# Designing a nanobody against a DUF6894 protein

The target is a DUF6894 domain-containing protein from the Rhizobium/Agrobacterium group.

Target sequence: MSSFQFRFWDRDGAVATDEIYEFRDLFAAVDEAKLVLAEMVLDGIPAKSGDVMAVEVVNADGVIAAKVGLTLSVDYPSA

Starting nanobody, numbered sequentially: QVQLQESGGGLVQPGGSLRLSCAASGTTDKVSPRGWYRQAPGKERELVASITKRGFLFYAESVEGRFTISRDNVKNTLYLQMNSLKPEDTAMYYCRDSRYGSWGQGTQVTVSS

Structure prediction before any mutation:
């Protein structure tokens, strides 16, 4: 089991979980971070094409062990 | 269309407490407020706290341990309990709908020194 914290950020700032969470390994934490990012995107989609939202997986030493990101892209094809 | 109404702001002394509410009215429970933001004069807007459907509570470092986000799913209402308020918490506080850039008028929180 390994301890991780999630940190979310976008153009409006950065926030982190108030608790440390236990996962079997980094890959399990990354899988959960993907789900967290998806939910937060549904709650606040980036305002502009090219904007980035990310969930960072931070280990017990305070080091970013992984970063799960998303960039919004919108294309309006001509008729 | 979803409309958000923030309330509960006011003038309070340092060390005081306030409880903000954000009521959402609208078409579905899928469009519900889950985050609090604030903007102080001359500063960029920042995300203060968020609560996810999966049960994760997120806080800005500057408010961790002092603010508590919660949600009443029956009333579709988001809350922010603010304790141990400091002058630097002075800002207009907003909750956010799930659409781009839709902000209400907010509720002013002023912590006098």
């Amino acid at each position: 089991m390994s301890s991780f914290q999630f940190r979310f950020w976008d153009r409006d700032g950065a926030v982190a979980t108030d608790e440390i969470y236990e996962f079997r390994d980094l890959f399990a934490a990354v899988d959960e971070a993907k789900l967290v990012l998806a939910e937060m995107v549904l709650d606040g989609i980036p305002a502009k094409s090219g904007d980035v939202m990310a969930v960072e997986v931070v280990n017990a030493d305070g080091v970013i062990a992984a970063k799960v990101g998303l960039t919004l892209s919108v294309d309006y094809p001509s008729a | 269309q979803v409309q958000l109404q923030e309330s509960g702001g006011g003038l309070v002394q340092p060390g005081g407490s306030l409880r903000l509410s954000c009521a959402a009215s609208g078409t579905t429970d899928k469009v519900s407020p889950r985050g609090w933001y604030r903007q102080a004069p001359g500063k960029e807007r920042e995300l203060v706290a968020s609560i996810t459907k999966r049960g994760f509570l997120f806080y800005a470092e500057s408010v961790e341990g002092r603010f508590t986000i919660s949600r009443d799913n029956v009333k579709n209402t988001l809350y922010l309990q603010m304790n141990s308020l400091k002058p630097e918490d002075t800002a207009m506080y907003y909750c956010r709908d799930s659409r781009y850039g839709s902000w209400g008028q907010g509720t002013q929180v002023t912590v006098s020194s």

Every structure and binding outcome here is a computer model's prediction about the interface, and none is measured.

## CDR2 and the CDR3 edge

Problem. The first mutant combines Lys53→Ser, Phe56→Ile and Tyr59→Arg in the binder's CDR2. Lys53 packs against target Glu39 and makes a backbone hydrogen bond to it. Phe56 touches target Phe6, Thr17, Tyr21, Glu32 and Val36, while Tyr59 pairs backbones with target Ala16 and rests on Asp18. How does the mutant compare with the start?

Solution. It is predicted to improve binding and becomes the incumbent, the design on which further mutations are made. Ser53 adds a hydrogen bond to target Glu39, Ile56 keeps target Phe6, Tyr21 and Glu32, and Arg59 retains the backbone pairing while forming a salt bridge with target Asp18. Binder Leu57 gains a backbone hydrogen bond to target Tyr21. The new polar contacts plausibly suit this acidic surface, but no single mutation can take the credit.

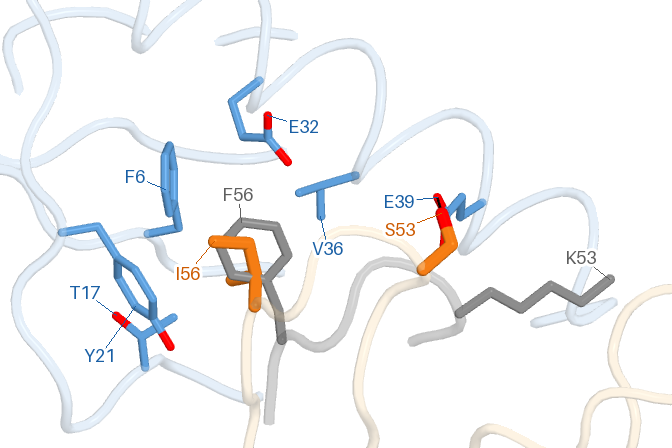
Phe56→Ile and Lys53→Ser, with old side chains gray, new ones orange, and target residues including Phe6, Tyr21, Glu32 and Glu39 blue. Each close-up shows one of several predicted models, with close polar atoms joined by dashes; the discussion ignores those that don't recur across predictions.

Problem. In CDR3, Ser98 lies against target Asp43 and hydrogen-bonds to it. What does Ser98→Pro do?

Solution. By the model, this mutant is less likely to bind. Pro98 touches target Leu42 and Asp43, but the hydrogen bond is gone. Proline has neither a hydroxyl nor a backbone NH to offer a carboxylate, which probably explains the cost.

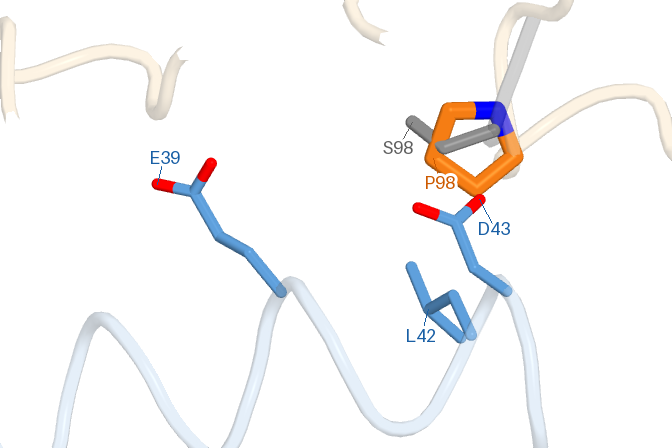
Ser98→Pro beside target Glu39, Leu42 and Asp43.

Problem. Binder Arg54 packs against Glu32 and Leu35 on the target helix, forming a salt bridge with the former. Binder Phe58 sits among target Phe6, Phe8, Val15, Ala16, Thr17, Val36 and Met40. What follows from Arg54→Thr with Phe58→Tyr?

Solution. The pair is predicted to impair binding. Thr54 hydrogen-bonds to target Glu32 but loses the salt bridge and Leu35, and Tyr58 keeps only target Phe8 and Met40. Binder Leu47 leaves target Val15, although binder Leu57 and Arg59 pick up target Glu19. Either the lost charge or a hydroxyl in a greasy pocket could be responsible.

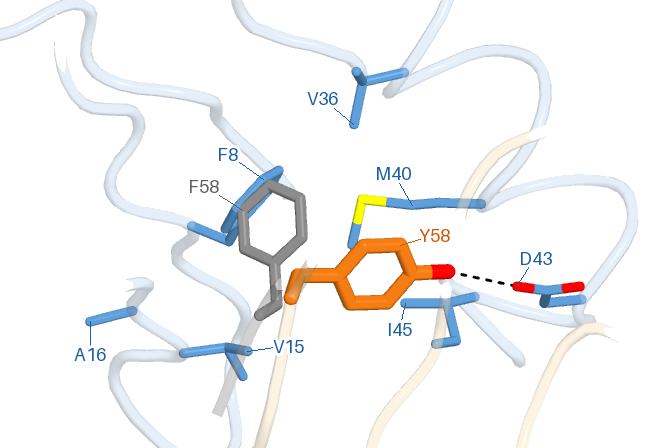
Phe58→Tyr with target Phe8, Val15, Val36 and Met40.

## The target's edge strand

Problem. Binder Arg59 pairs its backbone with target Ala16 and its charge with target Asp18. How does Arg59→Pro fare?

Solution. The model makes it far less likely to bind and finds no reliable placement for the nanobody. Proline lacks an amide hydrogen and restricts the backbone, so it probably disrupts the strand pairing as well as removing the salt bridge.

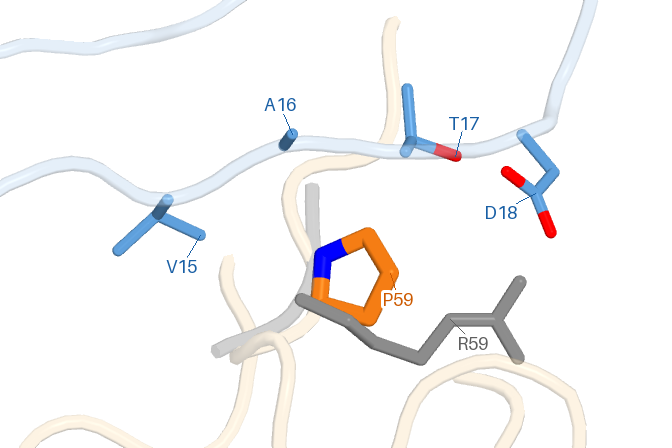
Arg59→Pro alongside target Val15, Ala16, Thr17 and Asp18.

Problem. Arg59→Val replaces the same partner of target Ala16 and Asp18 with a short, branched residue. What is the effect?

Solution. Valine is predicted to impair binding. It preserves the backbone bond to target Ala16 and touches Asp18, but cannot form a salt bridge. Since the backbone pairing survives, the result suggests that arginine's side chain contributes in its own right.

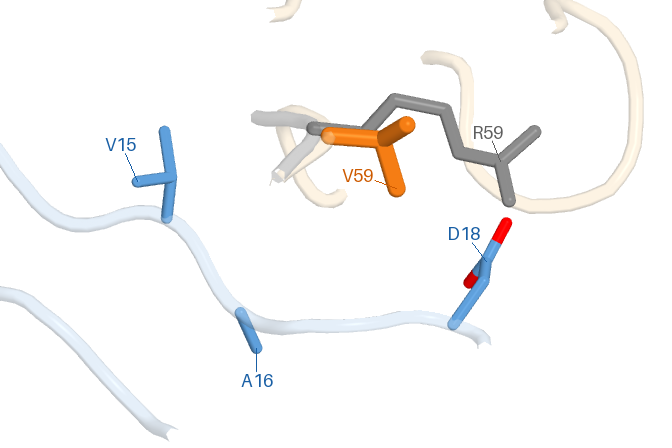
Arg59→Val near target Val15, Ala16 and Asp18.

## The CDR2 turn and the target helix

Problem. Binder Ser53 hydrogen-bonds to target Glu39, and binder Gly55 grazes target Tyr21. What happens with Ser53→Asn and Gly55→Glu?

Solution. Binding becomes less likely, by the model. Asn53 only brushes target Glu39, without the hydrogen bonds, and Glu55 finds no lasting partner. Those lost bonds may matter, as may replacing a flexible glycine with a negative charge near an acidic surface.

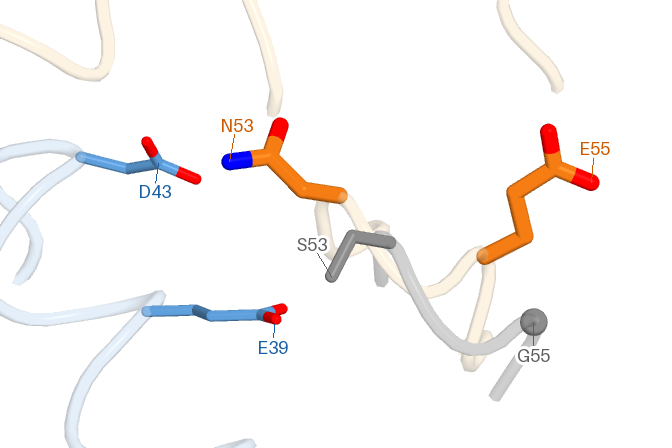
Ser53→Asn and Gly55→Glu with target Glu39 and Asp43.

Problem. Binder Arg54 lies along target Leu35 and pairs with target Glu32. What does Arg54→Val do?

Solution. It is predicted to impair binding severely, and the modelled complex is too uncertain to show contacts. Valine is short and uncharged, so it presumably supplies neither the salt bridge nor arginine's reach along the helix.

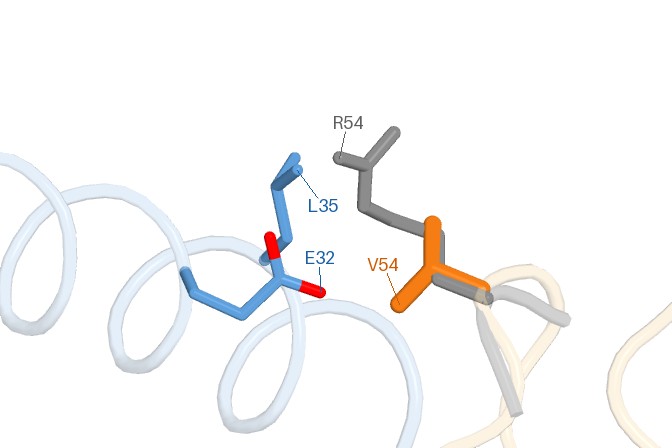
Arg54→Val facing target Glu32 and Leu35.

Problem. Binder Gly55 skims target Tyr21, while binder Ile56 meets target Phe6, Tyr21 and Glu32. How do Gly55→Arg and Ile56→Leu perform together?

Solution. The mutant is less likely to bind than the incumbent, by the model. Arg55 still scarcely reaches target Tyr21, and Leu56 keeps isoleucine's partners. Elsewhere, binder Pro33 meets target Glu39 and binder Arg96 hydrogen-bonds to the backbone of target Leu42, while binder Ser98 loses its packing against target Asp43. These mixed changes offer no clear explanation.

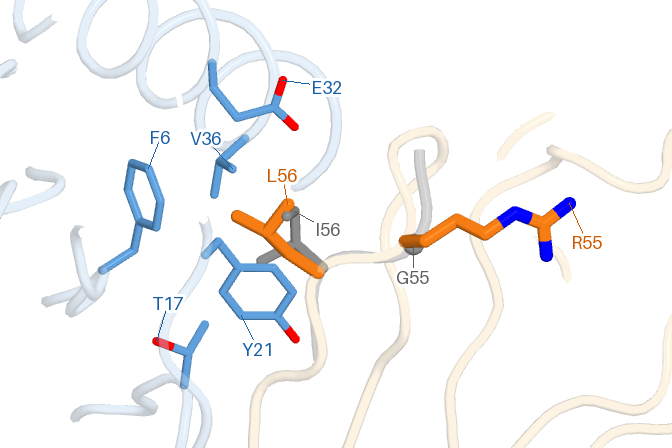
Ile56→Leu and Gly55→Arg near target Phe6, Tyr21 and Glu32.

## The groove between helix and sheet

Problem. Binder Leu57 makes a backbone hydrogen bond to target Tyr21, binder Phe58 fills the hydrophobic pocket, and binder Arg96 bonds to the backbone of target Asp43. What comes of Leu57→Phe, Phe58→Gln and Arg96→Lys?

Solution. Together they are predicted to impair binding greatly, leaving no trustworthy bound arrangement. Polar glutamine in the pocket is a reasonable suspect, though the other mutations cannot be cleared.

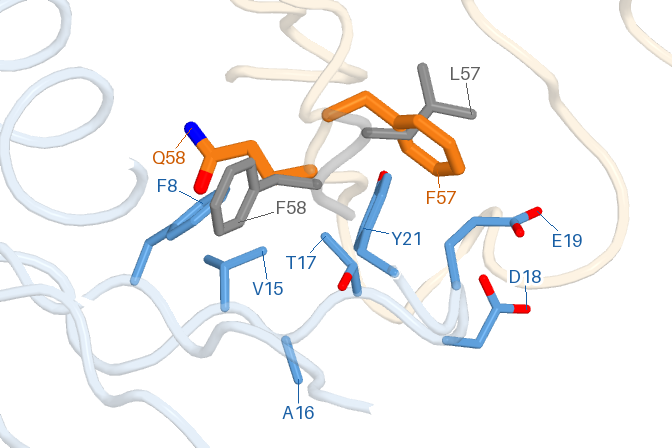
Phe58→Gln and Leu57→Phe with target Phe8, Val15, Glu19 and Tyr21.

Problem. Arg54→Trp puts a large aromatic side chain where arginine meets target Glu32 and Leu35. How does the design respond?

Solution. By the model, it is much less likely to bind, and its position on the target is unresolved. Taken with valine, this suggests that hydrophobic surface, small or large, cannot replace a flexible, positively charged side chain here.

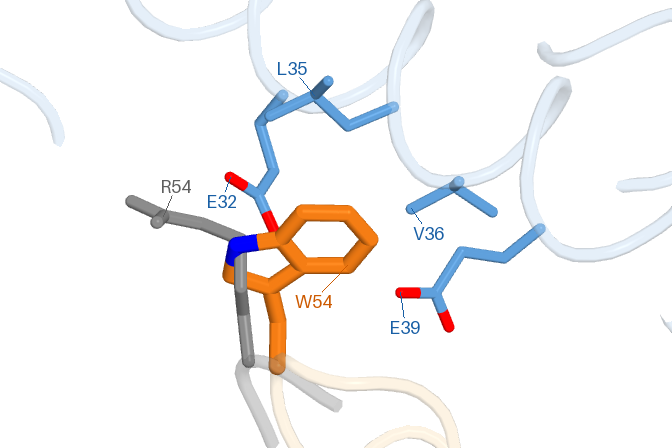
Arg54→Trp beside target Glu32, Leu35, Val36 and Glu39.

Problem. Binder Ile56 nestles against target Phe6, Tyr21 and Glu32. What does Ile56→Leu do alone?

Solution. Predicted binding is essentially unchanged, and the incumbent keeps isoleucine. Leu56 touches the same residues, and binder Glu64 no longer sits close to the like-charged target Asp18. The site seems to accept either aliphatic shape, which points to Gly55→Arg, alone or in combination, as the liability in the earlier pair.

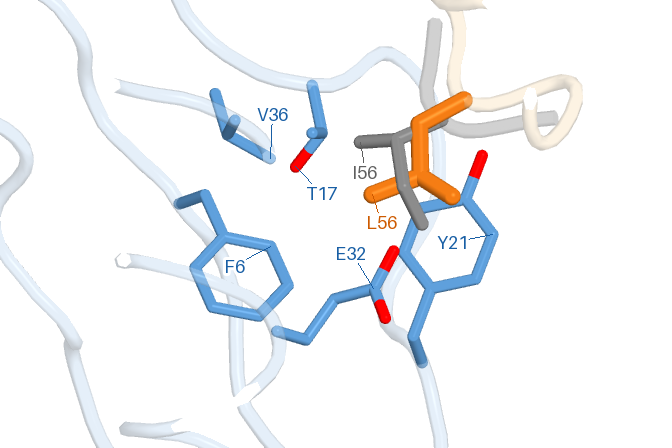
Ile56→Leu among target Phe6, Thr17, Tyr21, Glu32 and Val36.

Problem. In CDR1, Arg34 touches target Glu39 and forms a salt bridge with target Asp43, while CDR2's Phe58 occupies the pocket. What is the result of Arg34→His with Phe58→Trp?

Solution. The model rates binding as far less likely and cannot settle on a complex. Tryptophan may be too large for the pocket, but its effect is not separated from the loss of arginine.

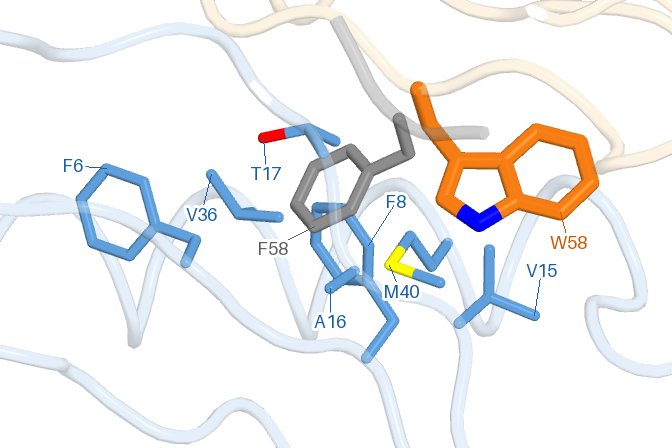
Phe58→Trp amid target Phe6, Phe8, Val15, Val36 and Met40.

Problem. Ile56→Tyr, Leu57→Gly and Phe58→Leu alter a stretch that touches target Phe6 and Glu32, hydrogen-bonds to target Tyr21 and fills the pocket. How does this mutant compare?

Solution. The mutations are predicted to impair binding heavily, and no dependable contacts emerge. Glycine could loosen the strand, leucine could underfill the pocket, and tyrosine could crowd its neighbors. This mutant cannot distinguish among those causes.

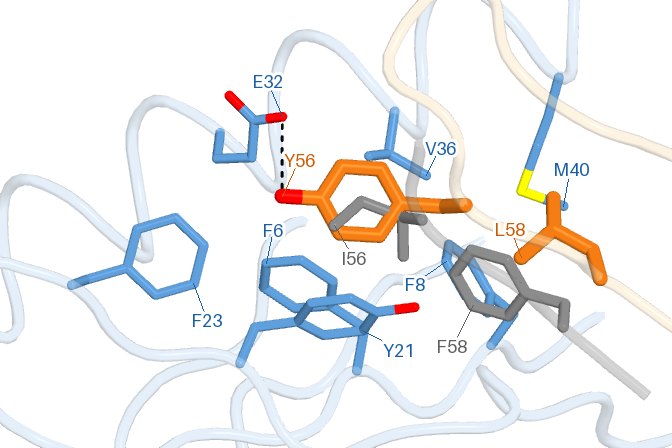
Phe58→Leu and Ile56→Tyr with target Phe6, Phe8, Tyr21, Val36 and Met40.

Problem. Binder Phe58 sits in the pocket, and binder Arg59 holds target Ala16 and Asp18. What do Phe58→Tyr and Arg59→Leu do?

Solution. This mutant is far less likely to bind, by the model, which places it with little certainty. It probably combines two costs suggested earlier: a hydroxyl among nonpolar residues and no positive partner for target Asp18.

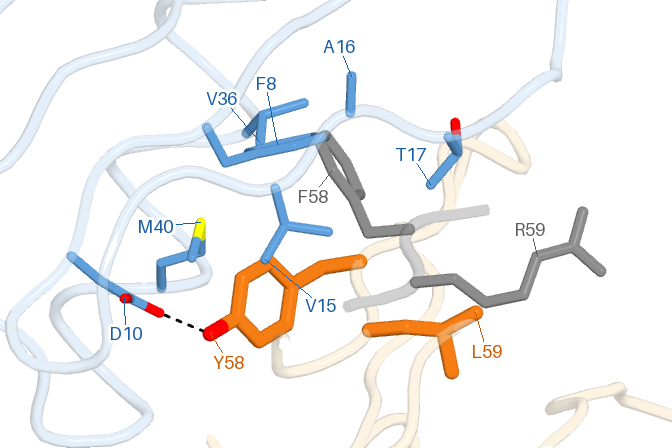
Phe58→Tyr and Arg59→Leu near target Phe8, Val15, Ala16 and Met40.

Problem. Binder Arg54 pairs with target Glu32, binder Ile56 lies against target Phe6 and Tyr21, and binder Ser98 bonds to target Asp43. What follows from Arg54→Gly, Ile56→Phe and Ser98→Ile?

Solution. A large impairment of binding is predicted, with no credible structure to inspect. The starting design accommodates Phe56, so the missing arginine and serine hydroxyl are likelier causes, although neither is isolated.

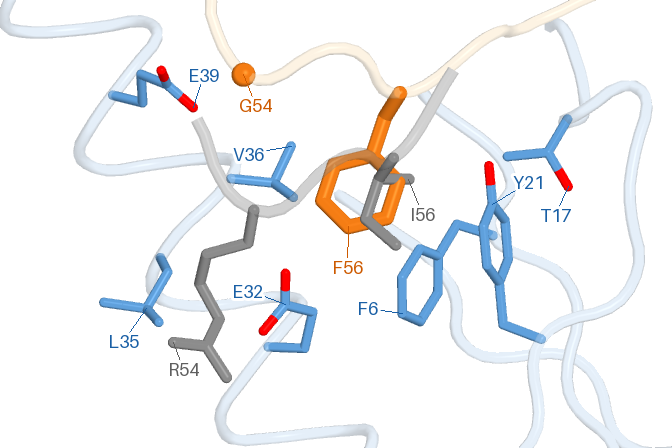
Ile56→Phe and Arg54→Gly with target Phe6, Tyr21, Glu32 and Leu35.

Problem. Binder Ser53 hydrogen-bonds to target Glu39, and binder Phe58 contacts both helix and sheet. How does Ser53→Tyr with Phe58→Met turn out?

Solution. Binding is much less likely, by the model, and the docking is uncertain. Tyrosine may be too bulky for serine's place, while flexible methionine may fill the pocket less well than a flat ring.

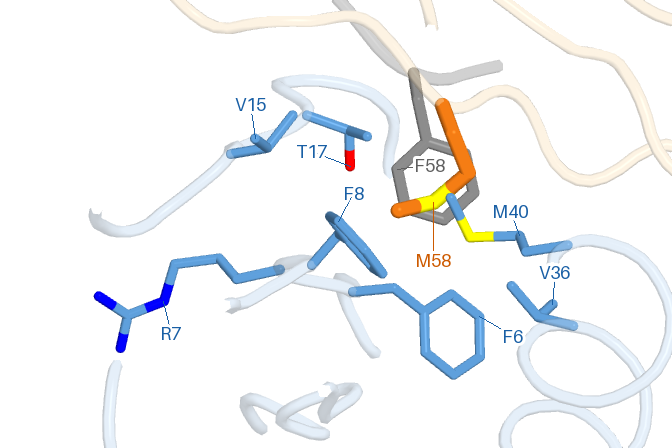
Phe58→Met among target Phe6, Phe8, Val15, Val36 and Met40.

## The rims of the site

Problem. Binder Leu57 engages the target through a backbone hydrogen bond to Tyr21. What does Leu57→Lys change?

Solution. It is predicted to improve binding, and this mutant becomes the incumbent. Lys57 keeps the backbone bond and adds a salt bridge with Glu19 in a target loop, while binder Arg59 gains packing against target Ala16. The likely benefit is that an underused side chain now complements a nearby negative charge.

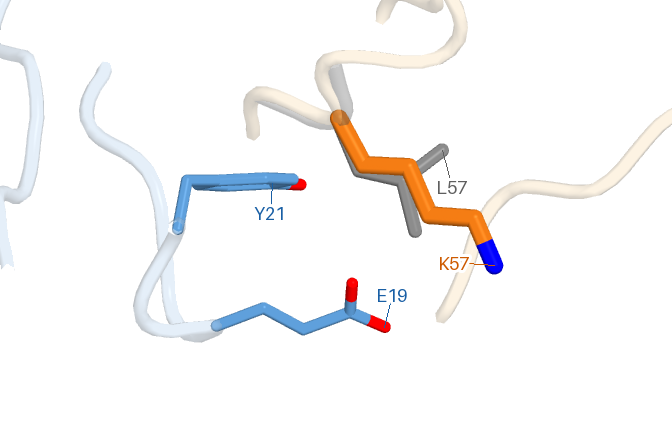
Leu57→Lys beside target Glu19 and Tyr21.

Problem. In this incumbent, Arg34 forms a salt bridge with target Glu39, and CDR3's Arg99 has no consistent target partner. What happens with Arg34→Met and Arg99→Phe?

Solution. The mutant is far more likely to bind, by the model, and takes over as incumbent. Met34 makes no stable target contact and Phe99 only grazes target Leu42, but binder Pro33 now packs against target Glu39 and binder Ser98 against target Leu42. These modest contacts do not explain so large a gain. The loops may settle better against the helix, and the credit cannot be divided between the mutations.

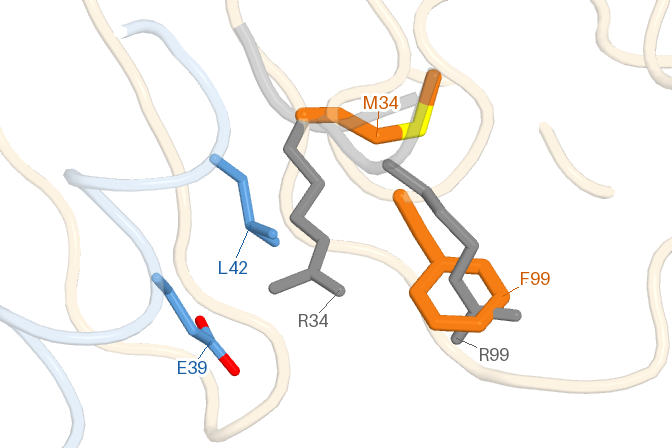
Arg34→Met and Arg99→Phe with target Glu39 and Leu42.

Problem. Binder Pro33 rests on target Glu39, while binder Ser98 touches target Leu42 and hydrogen-bonds to Asp43. How do Pro33→Phe and Ser98→His fare?

Solution. They are predicted to impair binding. Phe33 reaches target Glu39 and Met40, and His98 keeps a hydrogen bond to target Asp43 but loses Leu42. Binder Ile56 and Lys57 add packing against target Val36 and Glu19, respectively. The contacts leave the decline largely unexplained, though losing the Leu42 contact or proline's rigidity might contribute.

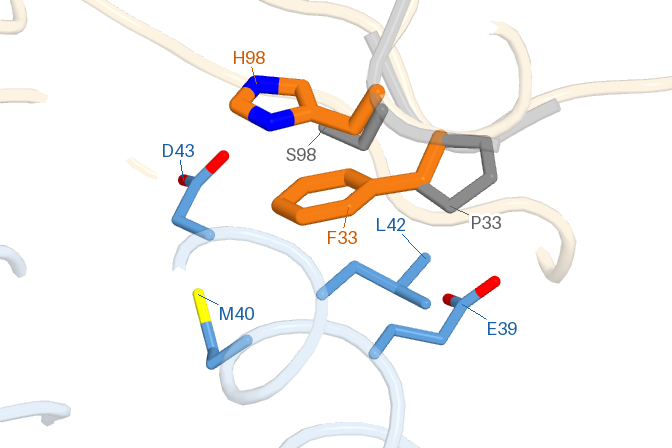
Pro33→Phe and Ser98→His near target Glu39, Met40, Leu42 and Asp43.

## The whole interface

The best design carries Arg34→Met, Lys53→Ser, Phe56→Ile, Leu57→Lys, Tyr59→Arg and Arg99→Phe. By the model, it is far more likely to bind than the start, and its interface is predicted with confidence.

Final sequence: QVQLQESGGGLVQPGGSLRLSCAASGTTDKVSPMGWYRQAPGKERELVASITSRGIKFRAESVEGRFTISRDNVKNTLYLQMNSLKPEDTAMYYCRDSFYGSWGQGTQVTVSS

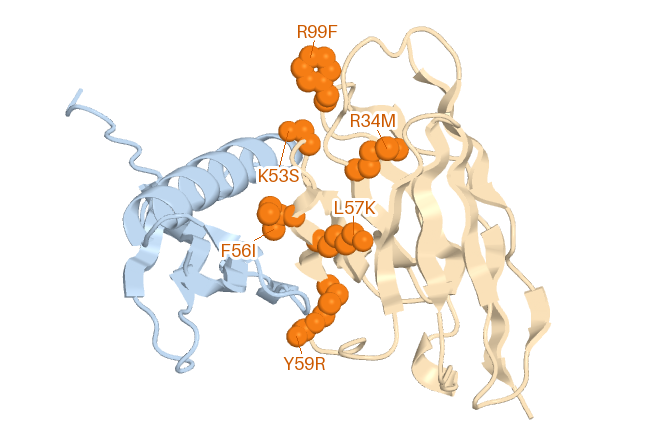
The final complex, with the target pale blue, the binder pale orange, and side chains that differ from the start as orange spheres.

The predictions favor a binder whose CDR2 carries the interface, with a hydrophobic center bordered by positive charges. Phe58 fills the pocket between the target's helix and sheet, and isoleucine or leucine at binder position 56 covers target Phe6 and Tyr21. Binder Arg54, Lys57 and Arg59 pair with target Glu32, Glu19 and Asp18, respectively, and position 59 also needs a backbone able to bond with target Ala16.

Along the helix, the predictions favor small hydrogen-bonding residues, with binder Ser53 at target Glu39 and binder Ser98 at target Asp43. Positive charge does not help everywhere: binder Met34 and Phe99, tested only together, are preferred to the arginines they replace.

The model argues against proline at binder positions 59 and 98, and against hydrophobic replacements for Arg54 or Arg59. Binder Gly55 and Phe58 also look best left alone, since every mutant that changes either is predicted to impair binding, although each of those mutants carries other mutations too.